Researcher: The target is TsaE, a tRNA threonylcarbamoyladenosine biosynthesis protein from a Paracoccaceae bacterium: MEMQNNRFDIGNQSSQNILDMACKISCKPTAGDVILLKGPIGSGKTFFARNFILESLKAYQLWDEVPSPSFSLIQVYDMIIPRICHVDLYRLSLRSEVLELGLDELYGDSITLIEWPDRLENRLPERYVQIEFSLDDHHENLRNLSILFVGPNWNHLSSLFGEIF

The starting design is a 64-residue minibinder: MVRAYVVRLKKDGELIEIEEVAEDLPRKEIYELREKEKAKINNPDEDFLIIFRENGRPLQIFLL

Here is the predicted structure of the unmutated complex.
Amino acid sequence: MEMQNNRFDIGNQSSQNILDMACKISCKPTAGDVILLKGPIGSGKTFFARNFILESLKAYQLWDEVPSPSFSLIQVYDMIIPRICHVDLYRLSLRSEVLELGLDELYGDSITLIEWPDRLENRLPERYVQIEFSLDDHHENLRNLSILFVGPNWNHLSSLFGEIF
Amino acid sequence: MVRAYVVRLKKDGELIEIEEVAEDLPRKEIYELREKEKAKINNPDEDFLIIFRENGRPLQIFLL
């Protein structure tokens, strides 16, 4: 197995750039794709996830609000095909057995968005894309993104970064 | 129809108990059941989750 162009670093991203990226990526994923969203509070993770889901809902003419996941650990959008699972592990202790209650049942036939994936430790799947958001030290409204594809069969998403960014 | 389970955990995340609290719940009643179960909690030394499942799959998991 060979990985080519598996890392992309993109600077100076506005909130509009992140919205556009979320929307473009939302049109291309396939079942089994796991997208990890890393970064500090306020870095754009939830903004990315919400816009990804909202864009996907448009194809079904559903403009319902995507709930803020303050206390939601897992929310499934099974009206979308393939279904989307939005996972937010911010409030979960690292040792919680709750992670065993259903998350692994979702990966194979879903598109899974995971905020705060470090809480999973060694329970991450072997195949994922990681998007890491960092705040720009010189421009408070801009973000730097690092995208890393792990495992095989990412050309359907990685081509977006070679062409657009 | 949705099945619902309340999960009781120690603060370190260790599972204590799972209790089925609904077997045939319409989706529109999820919020009401969640709030009902939240109001029953009286143990600050434990964490409680509610899991909603449909068709053998997770639909929603909340921290109560």
């Amino acid at each position: 197995m060979e990985m080519q162009n598996n890392r992309f670093d993109i600077g100076n991203q506005s909130s509009q750039n992140i919205l556009d990226m979320a929307c473009k990526i939302s049109c291309k994923p396939t079942a089994g794709d796991v997208i990890l969203l890393k970064g500090p509070i306020g870095s754009g993770k939830t903004f990315f996830a919400r816009n990804f889901i909202l864009e996907s809902l448009k194809a079904y003419q559903l403009w319902d609000e995507v709930p803020s996941p303050s206390f939601s650990l897992i929310q499934v959008y099974d009206m979308i095909i393939p279904r989307i699972c939005h996972v937010d592990l911010y409030r979960l202790s690292l040792r919680s057995e709750v992670l065993e209650l259903g998350l692994d049942e979702l990966y194979g036939d879903s598109i899974t968005l995971i905020e705060w994936p470090d809480r999973l430790e060694n329970r991450l799947p072997e195949r994922y894309v990681q998007i890491e958001f960092s705040l720009d030290d010189h421009h408070e409204n801009l973000r730097n993104l690092s995208i890393l594809f792990v495992g095989p069969n990412w050309n359907h998403l990685s081509s977006l970064f070679g062409e657009i960014f | 129809m949705v099945r619902a389970y309340v999960v009781r955990l120690k603060k370190d995340g260790e599972l204590i108990e799972i209790e089925e609290v609904a077997e045939d719940l319409p989706r529109k009643e999820i919020y009401e059941l969640r709030e009902k179960e939240k109001a029953k909690i009286n143990n600050p030394d434990e964490d409680f989750l509610i899991i909603f499942r449909e068709n053998g799959r997770p639909l929603q998991i909340f921290l109560l």

How does it sit?

Modeller: Every complex here is a model, and every binding outcome a prediction rather than a measurement. The binder's fourth strand pairs with the target's backbone from F71 to V76. Its third strand rests against the target helix carrying V98 and L101, and a loop hydrogen-bonds to target E97. Binder R27, R53 and R57 form salt bridges with target D78, E105 and D109, respectively.

Researcher: Binder K11, in a loop, grazes target S93. How is binding affected by K11Q?

Modeller: It isn't, really, in the prediction. Glutamine grazes S93 too, so the charge seems unimportant. We keep lysine.

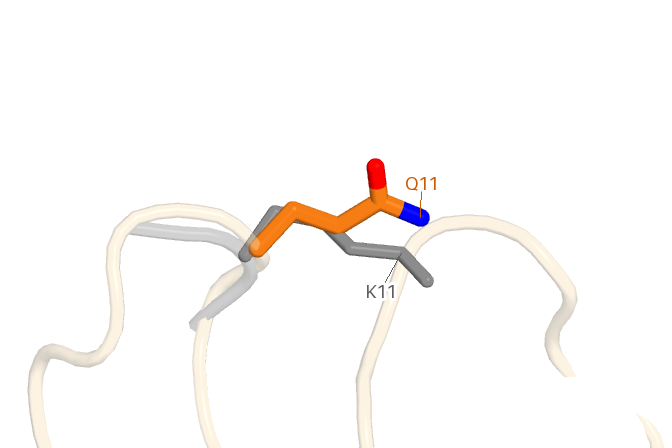
K11Q, with no target residue near enough to draw; close-ups show old side chains gray, new ones orange and target residues blue. Each close-up shows one of several predicted models, with close polar atoms joined by dashes; the text goes by what most predictions agree on, which may be fewer bonds.

Researcher: I51, on the binder's third strand, rests against target L101. Is I51V an upgrade?

Modeller: More of a predicted sidegrade. The shorter valine only brushes L101, and binder G13 loses its hydrogen bond to E97, at no apparent cost. Isoleucine stays.

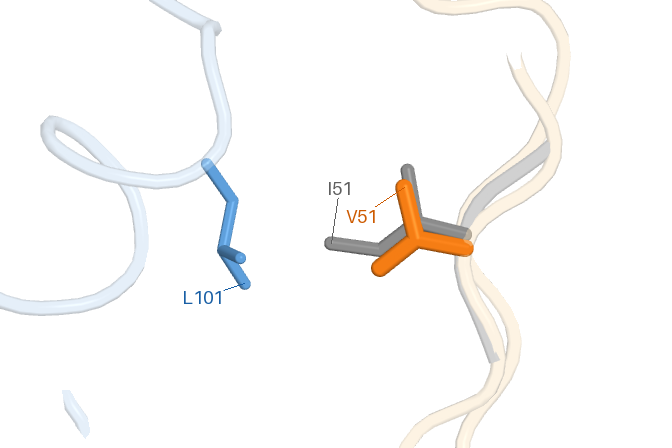
I51V beside target L101.

Researcher: L63, on the binder's fourth strand, bonds to target F71's backbone and leans on R91. Does L63R lose affinity?

Modeller: Yes, predicted affinity is lost, and no reliable pose emerges. A positive charge beside R91 and its nonpolar neighbours may be the trouble.

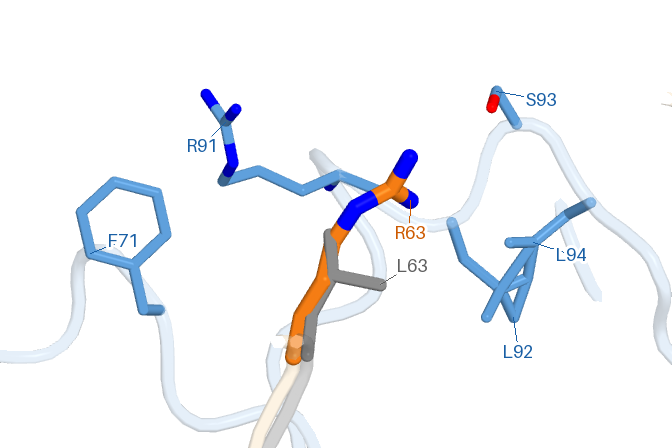
L63R with target F71, R91 and L92.

Researcher: If that leucine takes the substitution L63F, is the binder stronger or weaker?

Modeller: Predicted stronger, making this the best design so far. The backbone bond holds, and the ring touches target F71, L73, R91 and L92, probably filling a hydrophobic patch better than leucine.

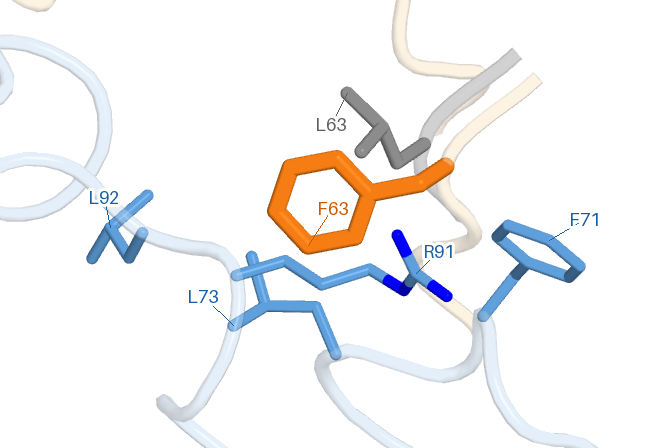
L63F among target F71, L73, R91 and L92.

Researcher: Next round, E29S with Q60S. Binder E29, in the helix, has no lasting target contact; Q60 hydrogen-bonds to target Q75. What happens to complex formation?

Modeller: It is predicted to be unaffected, so neither is kept. S60 still lies against Q75, and the hydrogen bond seems dispensable. S29 stays out of contact.

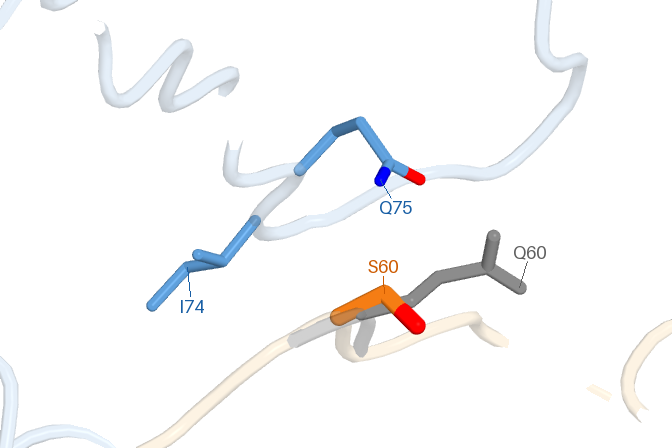
Q60S beside target I74 and Q75.

Researcher: Binder loop residue D12 skims target S93 and R95. What does D12Q do to binding?

Modeller: Little, by prediction. Q12 makes a backbone hydrogen bond to S93, perhaps worth little in competition with water. Aspartate stays.

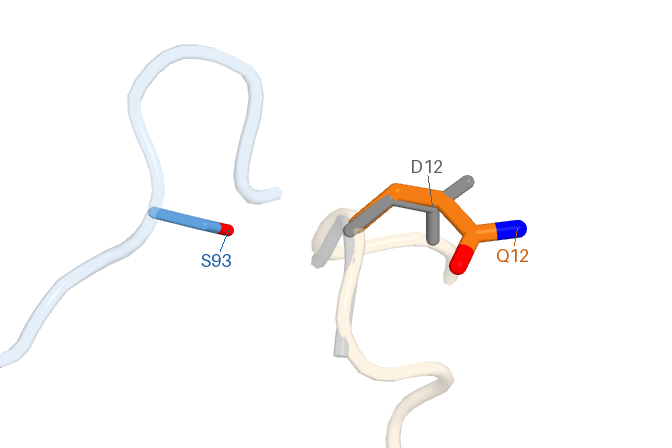
D12Q near target S93.

Researcher: Binder E14 brushes target E97, and F63 fills its patch. Is E14K with F63N an upgrade?

Modeller: No, a large predicted downgrade. N63 keeps the backbone bond but lies only against R91. K14 makes no lasting contact, and binder L15 stops resting on E97. I suspect the missing ring, though the pair can't be separated.

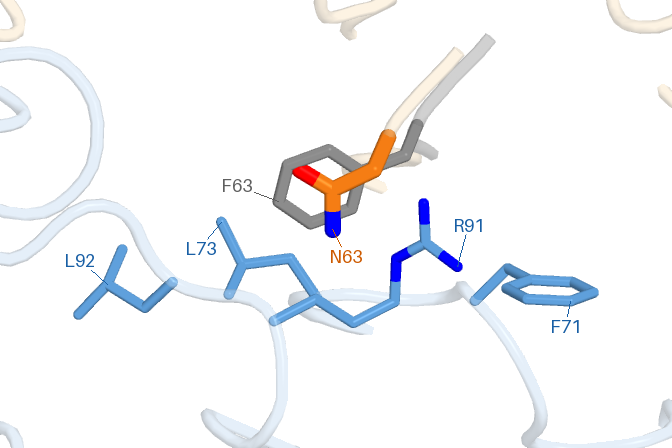
F63N with target F71, L73, R91 and L92.

Researcher: At those same positions, does E14S with F63E lose affinity?

Modeller: Yes, predicted affinity falls sharply. E63 touches only L73 and loses the backbone bond. S14 is out of contact, and binder G13 and L15 let go of E97. A carboxylate probably suits the nonpolar patch poorly, but the loop may contribute too.

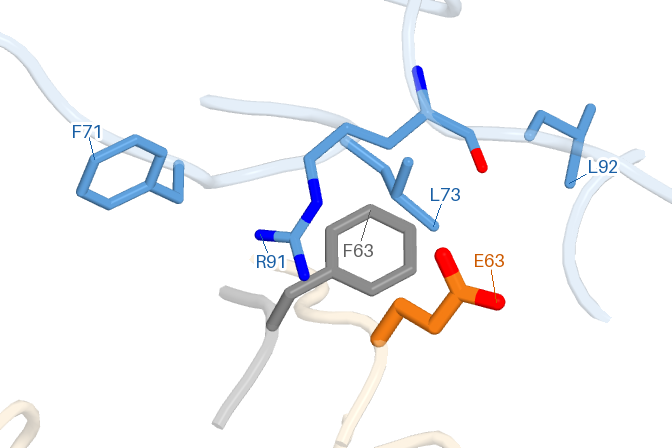
F63E with target F71, L73, R91 and L92.

Researcher: Binder L59 pairs with target V76 through the backbone. Stronger or weaker with L59V?

Modeller: Neither; predicted binding is comparable, and leucine stays. The pairing survives, as expected of a main-chain contact. Elsewhere, gains such as binder Y31 and R34 against F71 may offset lost contacts with L106 and Q75.

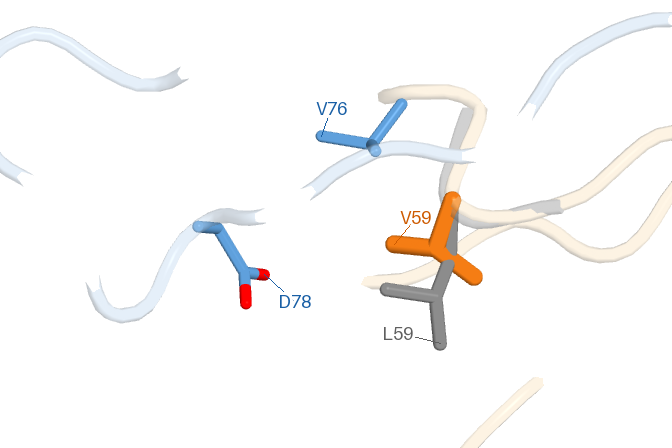
L59V near target V76 and D78.

Researcher: R27H with F63I changes the binder's bridge to D78 and its ring in the patch. What do you predict for complex formation?

Modeller: It is predicted to be strongly disfavoured. H27 makes no lasting contact, I63 retains just the backbone bond and R91, and binder L15 stops resting on E97. Hydrophobicity alone may not suffice at 63, though the lost bridge could also matter.

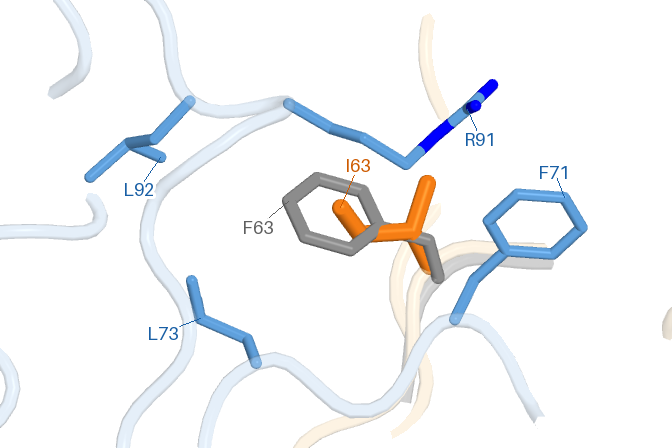
F63I with target F71, L73, R91 and L92.

Researcher: Binder P58, on the fourth strand, touches target L106, and R27 bridges to D78. How do R27W and P58F together affect binding?

Modeller: Negatively, in the prediction. F58 spreads over target L101, G102, L103, E105 and L106 and makes a backbone hydrogen bond to E105, while W27 loses the bridge. That loss may outweigh the gains, or the ring may fit awkwardly.

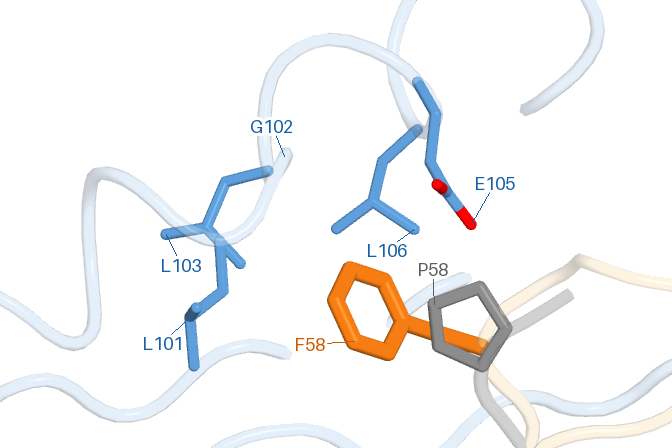
P58F against target L101, G102, L103, E105 and L106.

Researcher: Binder L49 rests on target V98, and F63 sits in its patch. Is L49N with F63W an upgrade?

Modeller: No, a predicted downgrade. N49 still meets V98, and W63 keeps everything but the packing against F71. Binder R53 gains a hydrogen bond to L101's backbone, while Q60 loses its own to Q75. Either a polar group against V98 or an oversized ring could be responsible.

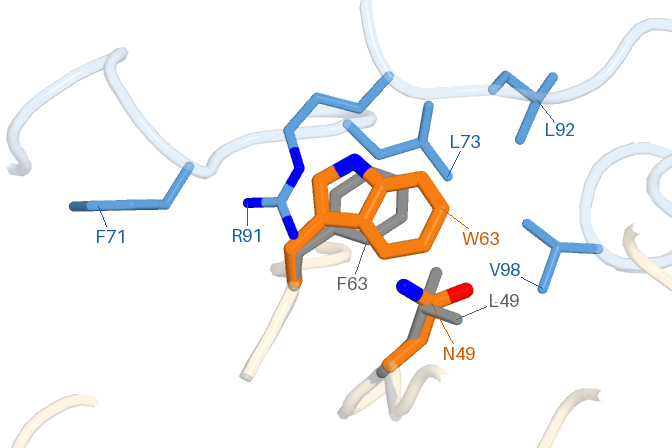
F63W and L49N with target F71, L73, R91, L92 and V98.

Researcher: Back to the proline touching L106. Does P58L lose affinity?

Modeller: No, it gains predicted affinity and becomes the best design so far. L58 contacts target I74 and G102 and makes a backbone hydrogen bond to E105, while binder V7 and I18 settle against L101. Leucine has the backbone NH that proline lacks, and its side chain plausibly fits between the target's strand and helix.

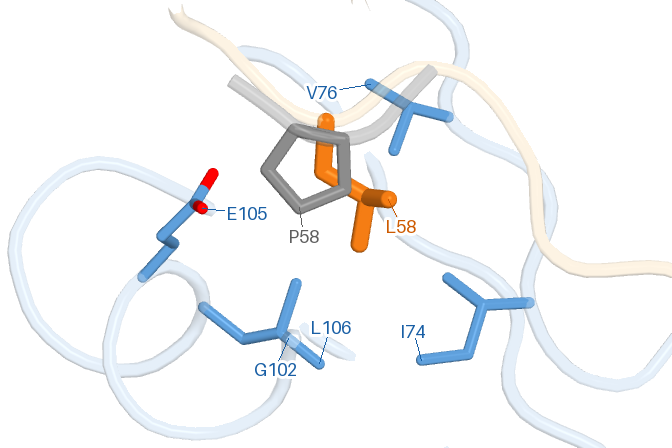
P58L among target I74, V76, G102, E105 and L106.

Researcher: R34, in the binder's helix, has no lasting contact, and Q60 bonds to Q75. Stronger or weaker with R34F and Q60S?

Modeller: Predicted stronger, and both join the best design so far. Binder F34 and Y31 meet target F71, F63 trades packing on F71 for S72, and S60 lies against Q75. Q60S changed little alongside E29S, which hints at the new aromatic contact, but R34F is never tested alone.

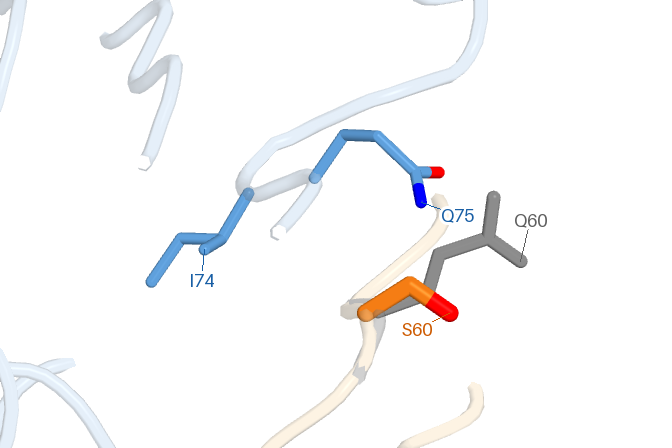
Q60S next to target I74 and Q75.

Researcher: Binder R53 bridges to target E105, and L58 touches I74, G102 and E105. Predict complex formation with R53S and L58E.

Modeller: Strongly disfavoured, with no dependable modelled pose. The pair removes a positive partner for E105 and puts a negative charge near it, so repulsion is plausible, as is lost hydrophobic packing.

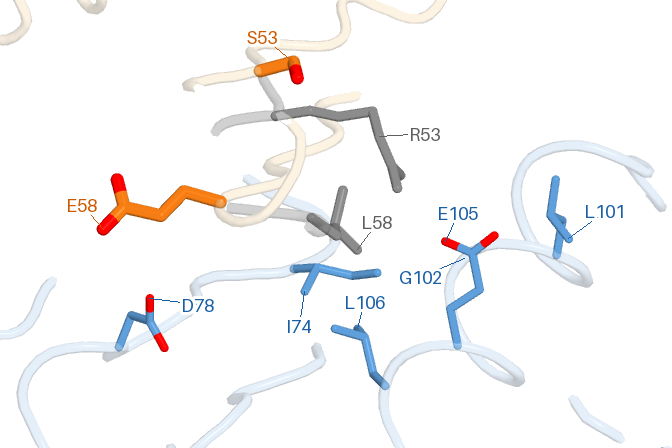
L58E and R53S with target I74, L101, G102, E105 and L106.

Researcher: I18, on the binder's second strand, touches target L101. How is binding affected by I18V?

Modeller: Hardly at all, by prediction. Valine loses the contact, suggesting it is peripheral. Isoleucine stays.

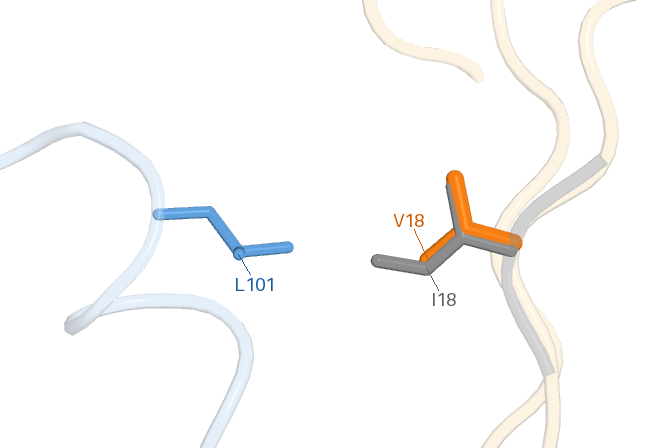
I18V near target L101.

Researcher: Binder F34 lies against target F71. Is F34H an upgrade?

Modeller: A predicted sidegrade, so phenylalanine stays. Histidine also meets F71, so a more polar ring seems to serve.

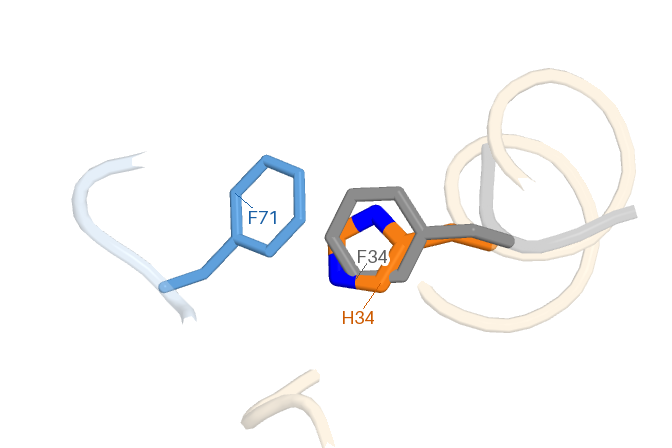
F34H beside target F71.

Researcher: Which design is best overall?

Modeller: The one carrying R34F, P58L, Q60S and L63F, predicted to bind far better than the start, with a confidently modelled interface: MVRAYVVRLKKDGELIEIEEVAEDLPRKEIYELFEKEKAKINNPDEDFLIIFRENGRLLSIFFL

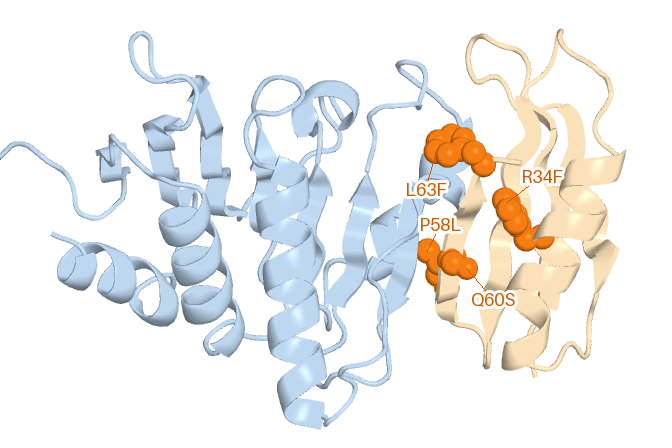
The final complex, with the target pale blue, the binder pale orange and side chains that differ from the start as orange spheres.

Researcher: What does this target want from a binder?

Modeller: The predictions favor a strand paired with target F71 to V76 through binder positions 59, 61 and 63. They favor phenylalanine at 63 against target L73, R91 and L92, leucine at 58 between I74 and G102, and probably a ring at 34 against F71. The best design also keeps nonpolar residues facing V98 and L101, loop bonds to E97, and arginines opposite D78, E105 and D109, though those bridges are never tested singly. Binder positions 11, 12, 18, 51, 59 and 60 tolerate the modest substitutions tried. Avoid arginine at 63 and, on the evidence of paired substitutions, be wary of other polar or differently shaped residues there, an acid at 58, and losing R27 or R53.